The binder covered a mostly helical face of a baseplate protein J-like domain-containing protein from a marine sediment metagenome. A nonpolar strip ran along this face, bordered by charged side chains, most of them acidic. The binder, a 91-residue minibinder, lay against it with helices 1 and 4.

Target sequence: MLNQVRTKIRALIEDFTKSDFEVFTYTNSSIFILSESNIVSIVEVSKNSSVLGSGDYSYDSTTNKLTIIGSLIQGDIITVNYTYTKYSDTELTEYVRAAIVWISIFGYEETDYEIENDDFYPTPDNKTLDLFALISSIIIKPNYTIYRLPNLTVKYPRNKSKEEKIEKLIVRFNRGLGISEVIEFY

Starting binder sequence: HSLSEEELEELRRKIFRILLEMARALRKYPKDPEAYADAVIEILEENGFYEFAEMFKKYLEEYKNSIQAPKKALLAFVQAALEIILELENQ

A model of the two together, with the target as the first chain:
Amino acid sequence: MLNQVRTKIRALIEDFTKSDFEVFTYTNSSIFILSESNIVSIVEVSKNSSVLGSGDYSYDSTTNKLTIIGSLIQGDIITVNYTYTKYSDTELTEYVRAAIVWISIFGYEETDYEIENDDFYPTPDNKTLDLFALISSIIIKPNYTIYRLPNLTVKYPRNKSKEEKIEKLIVRFNRGLGISEVIEFY
Amino acid sequence: HSLSEEELEELRRKIFRILLEMARALRKYPKDPEAYADAVIEILEENGFYEFAEMFKKYLEEYKNSIQAPKKALLAFVQAALEIILELENQ
Repeated sequence: MLNQVRTKIRALIEDFTKSDFEVFTYTNSSIFILSESNIVSIVEVSKNSSVLGSGDYSYDSTTNKLTIIGSLIQGDIITVNYTYTKYSDTELTEYVRAAIVWISIFGYEETDYEIENDDFYPTPDNKTLDLFALISSIIIKPNYTIYRLPNLTVKYPRNKSKEEKIEKLIVRFNRGLGISEVIEFY
Repeated sequence: HSLSEEELEELRRKIFRILLEMARALRKYPKDPEAYADAVIEILEENGFYEFAEMFKKYLEEYKNSIQAPKKALLAFVQAALEIILELENQ
């Protein structure tokens, strides 16, 4: 269930997998640190326009270091194509934990949730999973006025604070939802 | 030197469980801001979170002229705690 919530958050904050590249010039080290820290995959590595094989480099996700294996000459140009996201699954999980604290503060259904492994205790219903994702996304992107899920859109007027947005949302969810495609706050 | 991944995970769980205890204390004392403040500071200090206790006191001072001061201080504190946890994960 936790992965479902993280997938919803990525959609709400528009943190889909992105492609980018970086160019390095070899001087004295065959180790290169990528500027994006949450790499999903290394797509291609080239040296002076020649594509390197998988045995010619290594990538360590813990240190975010790309190492070129083999001989380099000063001035060699290394081009790295990769995919990334802005937020890791671990970071998104911490935002969900914060959302659970917000829910407890405002007394949603008088239920305190906890994350245990990839699940929630007690087990939430589908509307509660949406609430977790919406609150997390308001914390991450407090300036958005529209938060869109496939079957639920939440709209706020301009200049609502994060606190006001989350409070109003929890109150609305406590009243129960019908089959609604749009919740519009004023 | 640095905390292991397992030590970080245990610390995160402990921090958020304490935040939940603070939320429960708010619900226990909905009309008594002083009793709430004392309960929260006690929770934090008994668990060894003295820096968090001082931070919470600062947030209470910022909101002290508001009937909602305890709730606002708790929400500000949750945000600060989240930012600290996220910073630790990116070391």

All structures and effects on binding described here were calculated, and none was measured. Each design was compared with its parent, the best design up to that point.

## Design 1: E9D

With E9D in helix 1, computed binding stayed about level. The glutamate had formed a salt bridge with target R97 while lying near the like-charged target E94. The shorter aspartate made no lasting contact, so losing an attraction and a repulsion together may have evened out. The mutation was not kept.

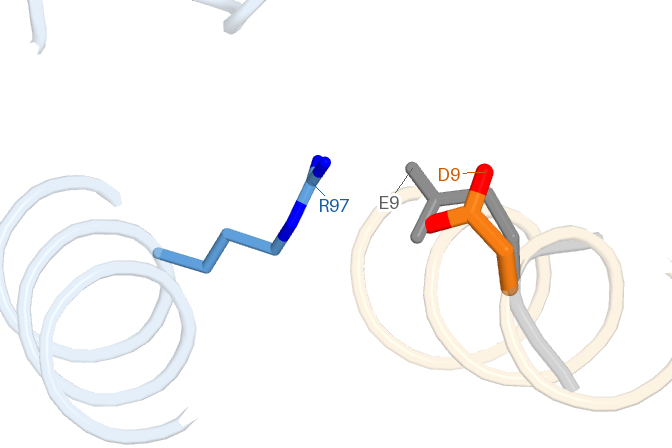
E9D beside target R97, with the old side chain in gray, the new one in orange and the target in blue. Throughout, dashed lines are the polar contacts of just the one model drawn; only those that persist from model to model count as bonds in the text.

## Design 2: L82E

Computed binding went down with L82E in helix 4, and the mutation was dropped. The leucine had rested against target E94, Y95 and A98. Glutamate kept A98 and reached target I139, W102 and K162, but binder Q79 lost its hydrogen bond to K162. A new hydrogen bond and salt bridge apparently did not repay the cost of partly burying a charge.

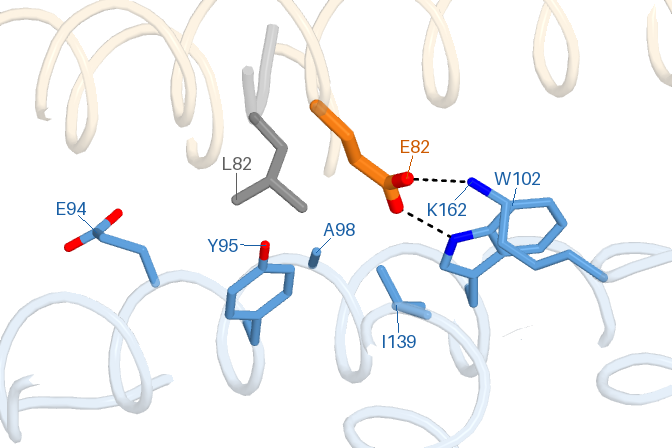
L82E among target E94, Y95, A98, W102, I139 and K162.

## Design 3: E89H

E89H, near the end of helix 4, left computed binding essentially unchanged and was not adopted. The glutamate had touched target T90 and E94, placing two acids close together. Histidine kept T90, traded E94 for E91 and hydrogen-bonded to target S88. Removing the repulsion was seemingly not enough.

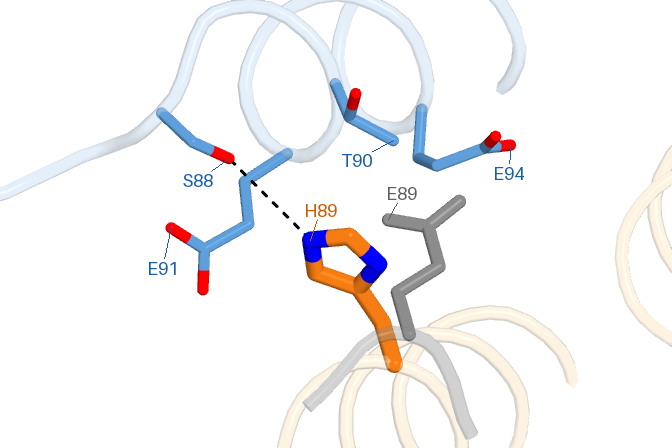
E89H with target S88, T90, E91 and E94.

## Design 4: V78M and E89K

When V78M and E89K were combined in helix 4, computed binding went down. Methionine extended the valine's contact with target V101 to W102 and I105, while lysine lay against target T90 and E91, leaving E94. Binder L82 also lost target E94, and binder N90 its hydrogen bond to target E91. Neither mutation could be blamed alone, and neither was kept.

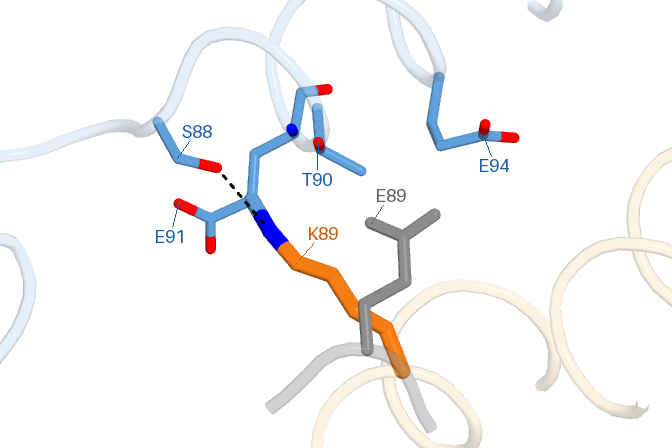
E89K with target S88, T90, E91 and E94.

## Design 5: R27V

R27V in helix 1 sent computed binding sharply down and was discarded. The arginine had hydrogen-bonded to both the backbone and side chain of target S104 and formed a salt bridge with target D112. Valine can supply none of these, which probably explains why the binder could no longer be placed reliably.

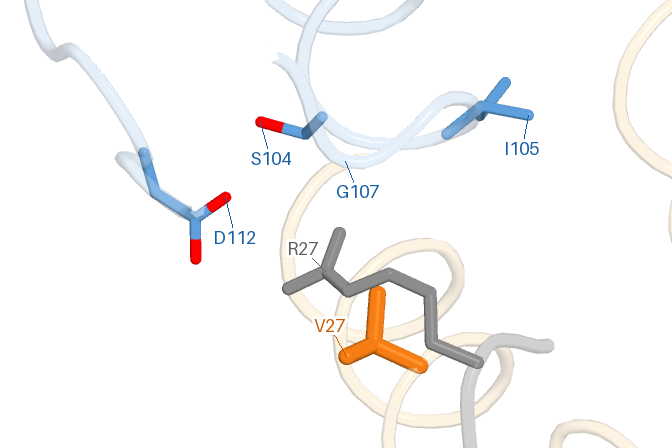
R27V near target S104, I105, G107 and D112.

## Design 6: R27L

With R27L at the same position, computed binding went far down, and the parent stood. Again no dependable complex emerged. Leucine is longer than valine but equally nonpolar, suggesting that bulk could not replace the arginine's polar links to target S104 and D112.

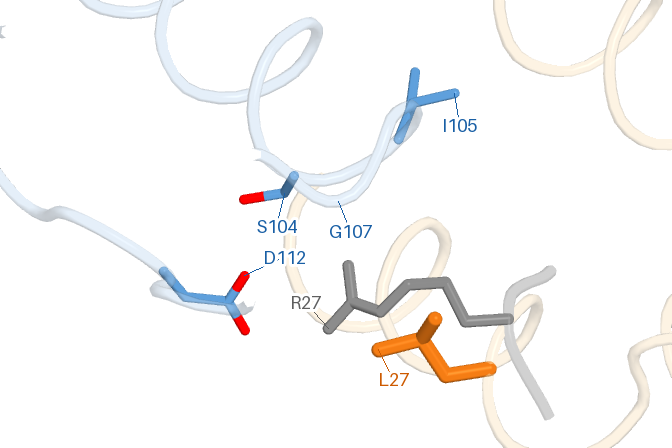
R27L near target S104, I105, G107 and D112.

## Design 7: E89Y

Computed binding went up with E89Y in helix 4, and this design became the parent. Tyrosine lay against target T90 and E94 as glutamate had, but without the negative charge. Histidine and lysine had both left E94, so the gain may have come from relieving repulsion while preserving that contact. Elsewhere, changes included binder E9 losing its salt bridge to target R97.

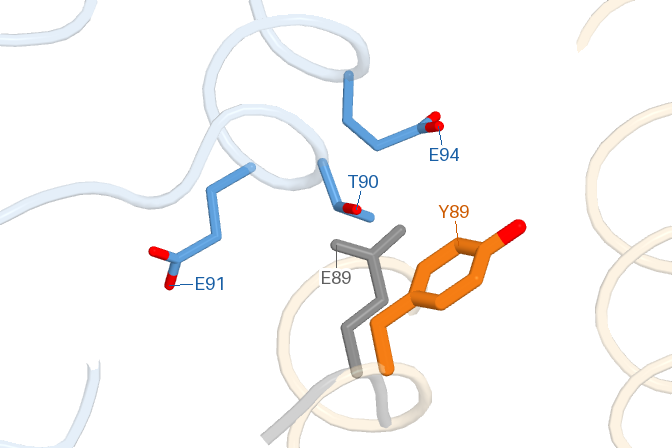
E89Y with target T90, E91 and E94.

## Design 8: L26V and L82N

Pairing L26V in helix 1 with L82N in helix 4 took computed binding steeply down, and both were dropped. Binder position 26 only grazed target I105, before and after. Asparagine 82 kept target A98 and hydrogen-bonded to the E94 backbone, but gave up the leucine's packing against E94 and Y95. As with L82E, added polarity was a plausible cause, though L26V may have disturbed the binder's own packing.

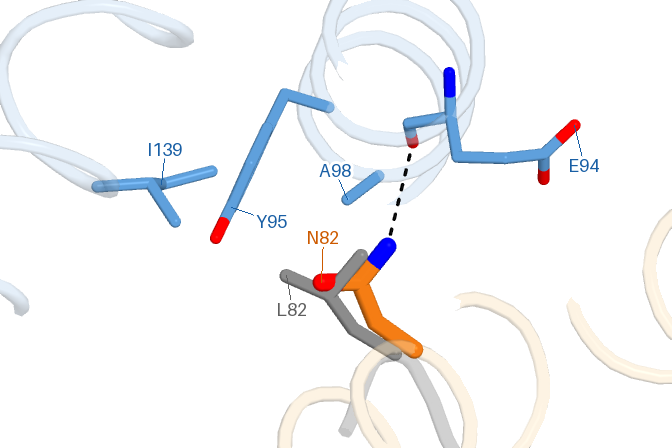
L82N among target E94, Y95, A98 and I139.

## Design 9: E9D

On the parent carrying Y89, E9D brought computed binding down and was not kept. Neither residue at position 9 held a stable contact with the target. Binder N90 lost its hydrogen bond to target E91, while binder Y89 gained one to target E94 and binder F16 met target A98. These mixed shifts did not clearly explain the decline.

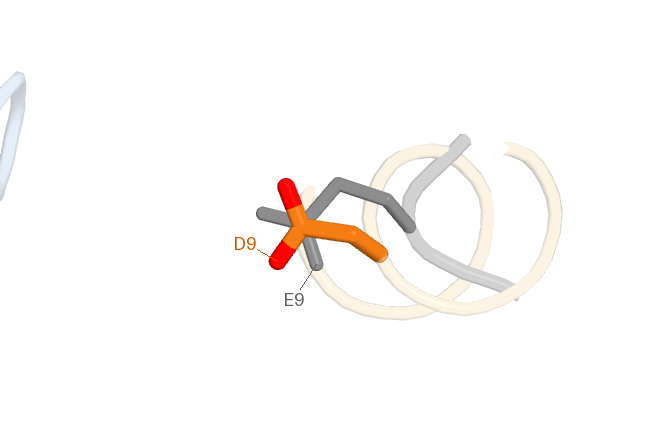
E9D, with no target residue near enough to be drawn.

## Design 10: L82W and I85H

Computed binding went down heavily with L82W and I85H in helix 4, so neither was retained. Both original residues had touched target E94, and the leucine also Y95 and A98. The mutant had no trustworthy docked structure. Tryptophan may have been too large or histidine too polar, but their effects could not be separated.

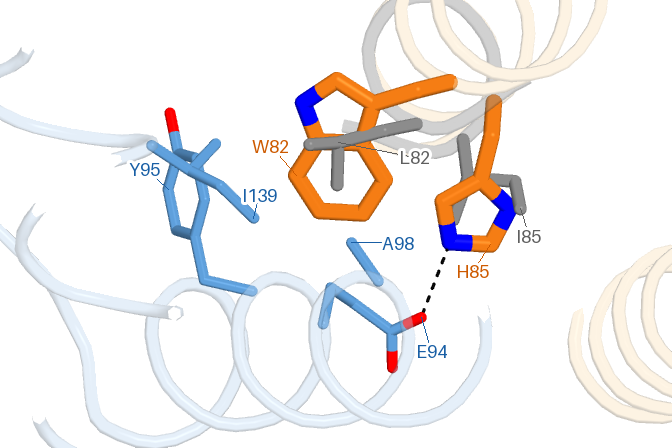
L82W and I85H with target E94, Y95, A98 and I139.

## Design 11: L20P

L20P, within helix 1, drove computed binding far down and was rejected. The leucine had leaned on target V101, and with proline the binder's placement became uncertain. Proline lacks the backbone amide hydrogen that a helix needs, so it probably distorted the segment carrying binder A23, R24 and R27.

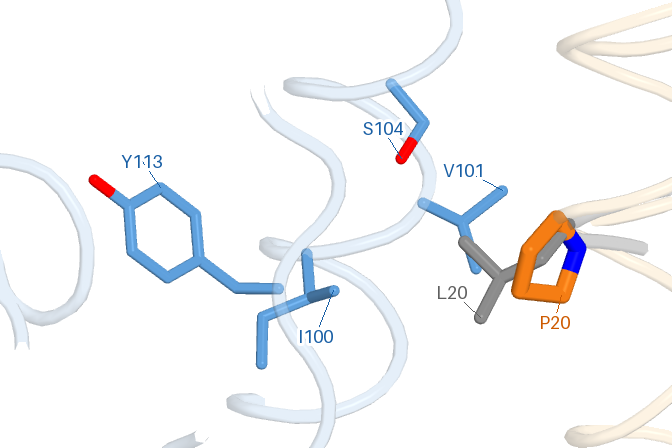
L20P near target I100, V101, S104 and Y113.

## Design 12: N90K

After N90K at the end of helix 4, computed binding held about steady, and the parent remained. The asparagine's hydrogen bond to target E91 gave way to a glancing contact. Lysine formed no salt bridge there, though loose charge attraction may have offset the lost bond.

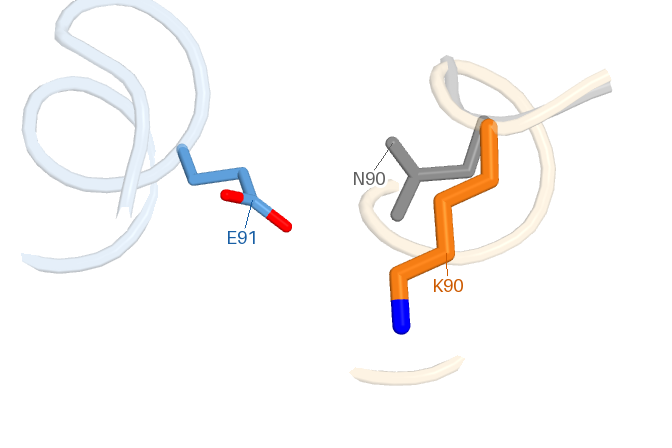
N90K beside target E91.

## Design 13: F16Y

F16Y in helix 1 made no appreciable difference to computed binding and was not carried forward. The ring still lay against target R97 and V101, and tyrosine added hydrogen bonds to the backbone and side chain of target E94. These may merely have repaid the cost of taking the hydroxyl out of water.

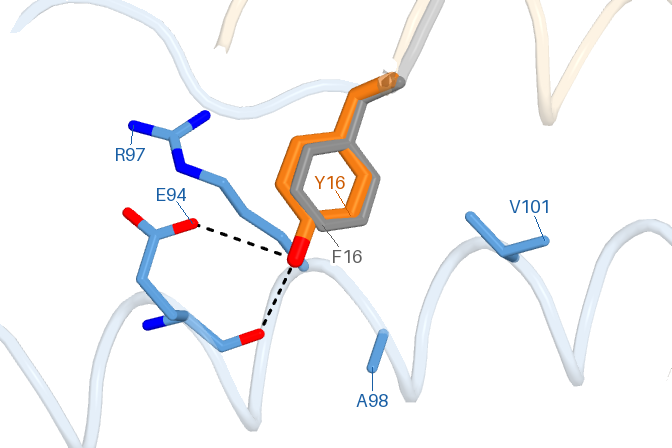
F16Y with target E94, R97, A98 and V101.

## Design 14: L19Q and K71R

With L19Q in helix 1 and K71R in helix 4, computed binding went up, and both passed into the parent. Glutamine touched target V101 as leucine had. Arginine kept the lysine's contact with target F106 and added I105 and a salt bridge to target E167. Its broad, charged tip seemed suited to this boundary between nonpolar and acidic surface, but neither mutation was tested alone.

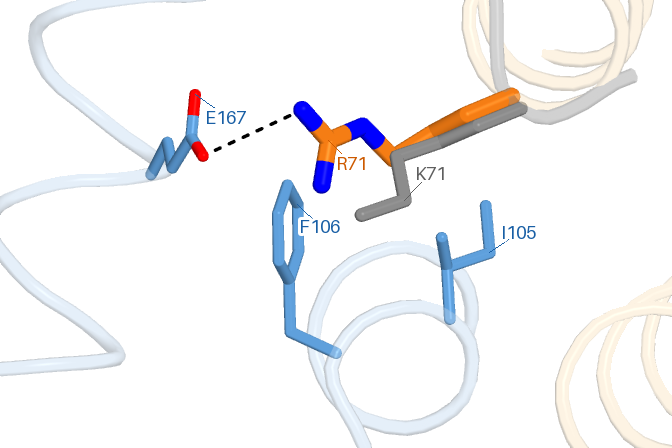
K71R with target I105, F106 and E167.

## Design 15: R12S

R12S in helix 1 moved computed binding up and was kept. The arginine had formed a salt bridge with target E94 but also pressed against the positively charged target R97. Serine hydrogen-bonded to both. A small, neutral hydroxyl can donate and accept hydrogen bonds, which likely suited this pair of opposite charges.

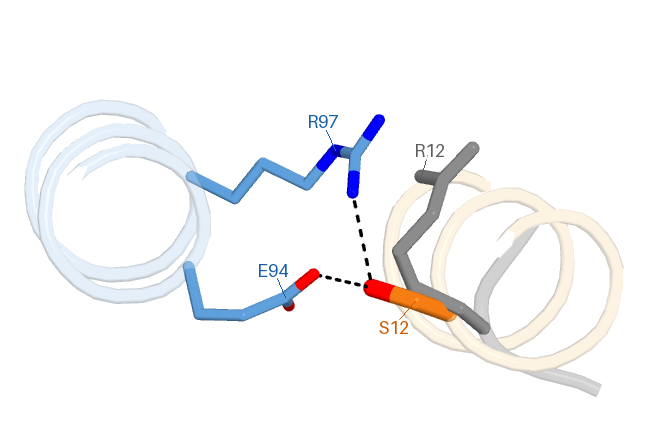
R12S beside target E94 and R97.

## Design 16: E9D

On the parent carrying S12, E9D left computed binding about where it was and was set aside. The glutamate had had no regular partner, whereas aspartate formed a salt bridge with target R97 and approached target E94. Attraction and repulsion plausibly cancelled.

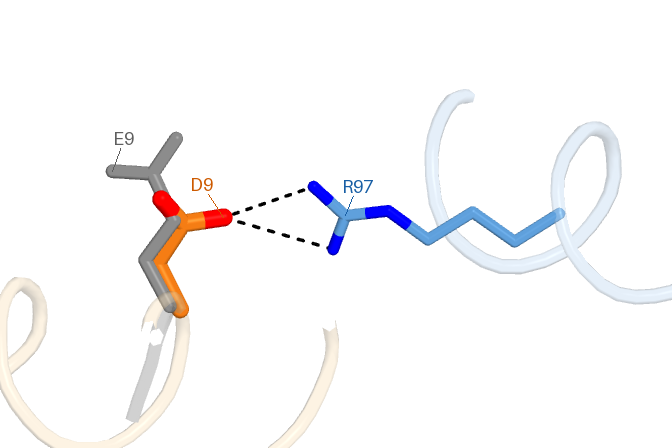
E9D beside target R97.

## Design 17: Q79E

Computed binding was much the same with Q79E in helix 4, so the glutamine stayed. Its hydrogen bond to target K162 became a salt bridge in the mutant. Stripping water from a charged group is costly, which may have absorbed any gain.

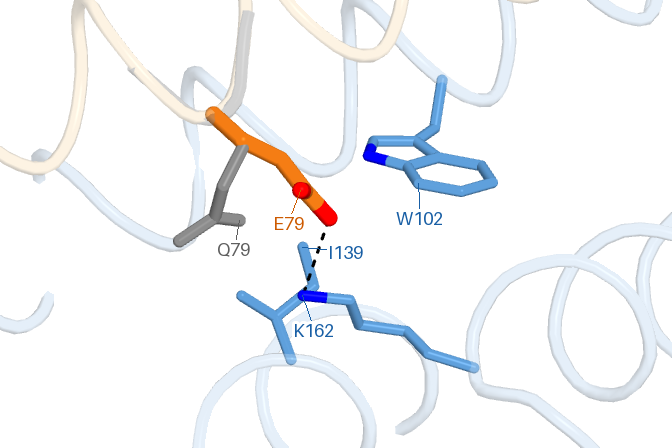
Q79E with target W102, I139 and K162.

## Design 18: A23E and I85F

Together, A23E in helix 1 and I85F in helix 4 pushed computed binding a long way down, and both were discarded. The alanine had sat against target S104 and I105, and the isoleucine against target E94. No reliable complex was predicted for the mutant. Either larger side chain could have crowded the interface, and glutamate may also have buried a charge.

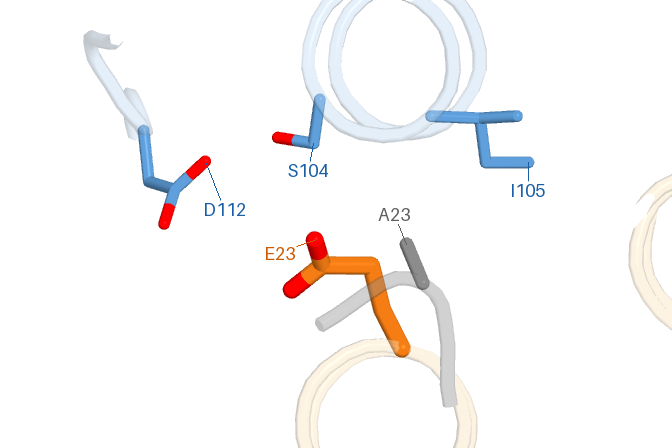
A23E near target S104, I105 and D112.

## The best design and what the target favored

Design 15 was the best overall, carrying R12S, L19Q, K71R and E89Y. Its computed binding was far above that of the start, and its interface was predicted with confidence.

Final binder sequence: HSLSEEELEELSRKIFRIQLEMARALRKYPKDPEAYADAVIEILEENGFYEFAEMFKKYLEEYKNSIQAPRKALLAFVQAALEIILELYNQ

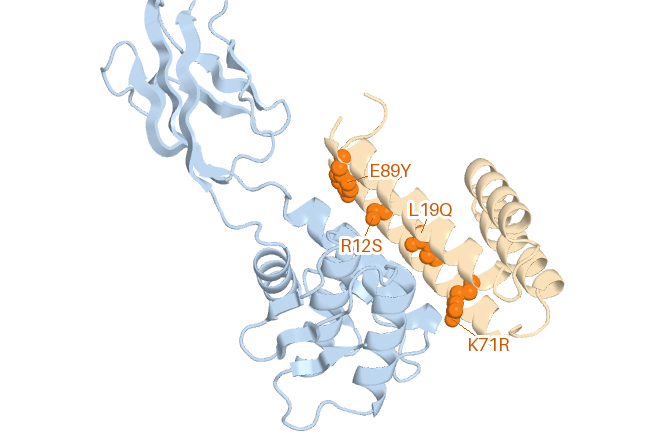
The whole final complex, with the target in pale blue, the binder in pale orange and the side chains changed from the start as orange spheres.

The predictions favored a largely nonpolar center, with binder F16, L20, A23, L74, L75 and V78 covering the target helix from A98 to F106, and binder L82, I85 and L86 gathered around target E94 and Y95. At the edges they favored arginine at binder position 27 for target S104 and D112, a small hydrogen-bonding residue at 12 for target E94 and R97, and tyrosine at 89 against target T90 and E94. Arginine at 71, paired with target E163 and E167, was favored in combination with glutamine at 19.

The predictions argued against nonpolar replacements for binder R27, proline within helix 1 and a negative charge at 82. Asparagine or tryptophan at 82, glutamate at 23 and rings at 85 also fared badly, although only in double mutants. Adding hydrogen bonds or charges at 16, 79 and 90, or shortening the acid at 9, brought no predicted gain.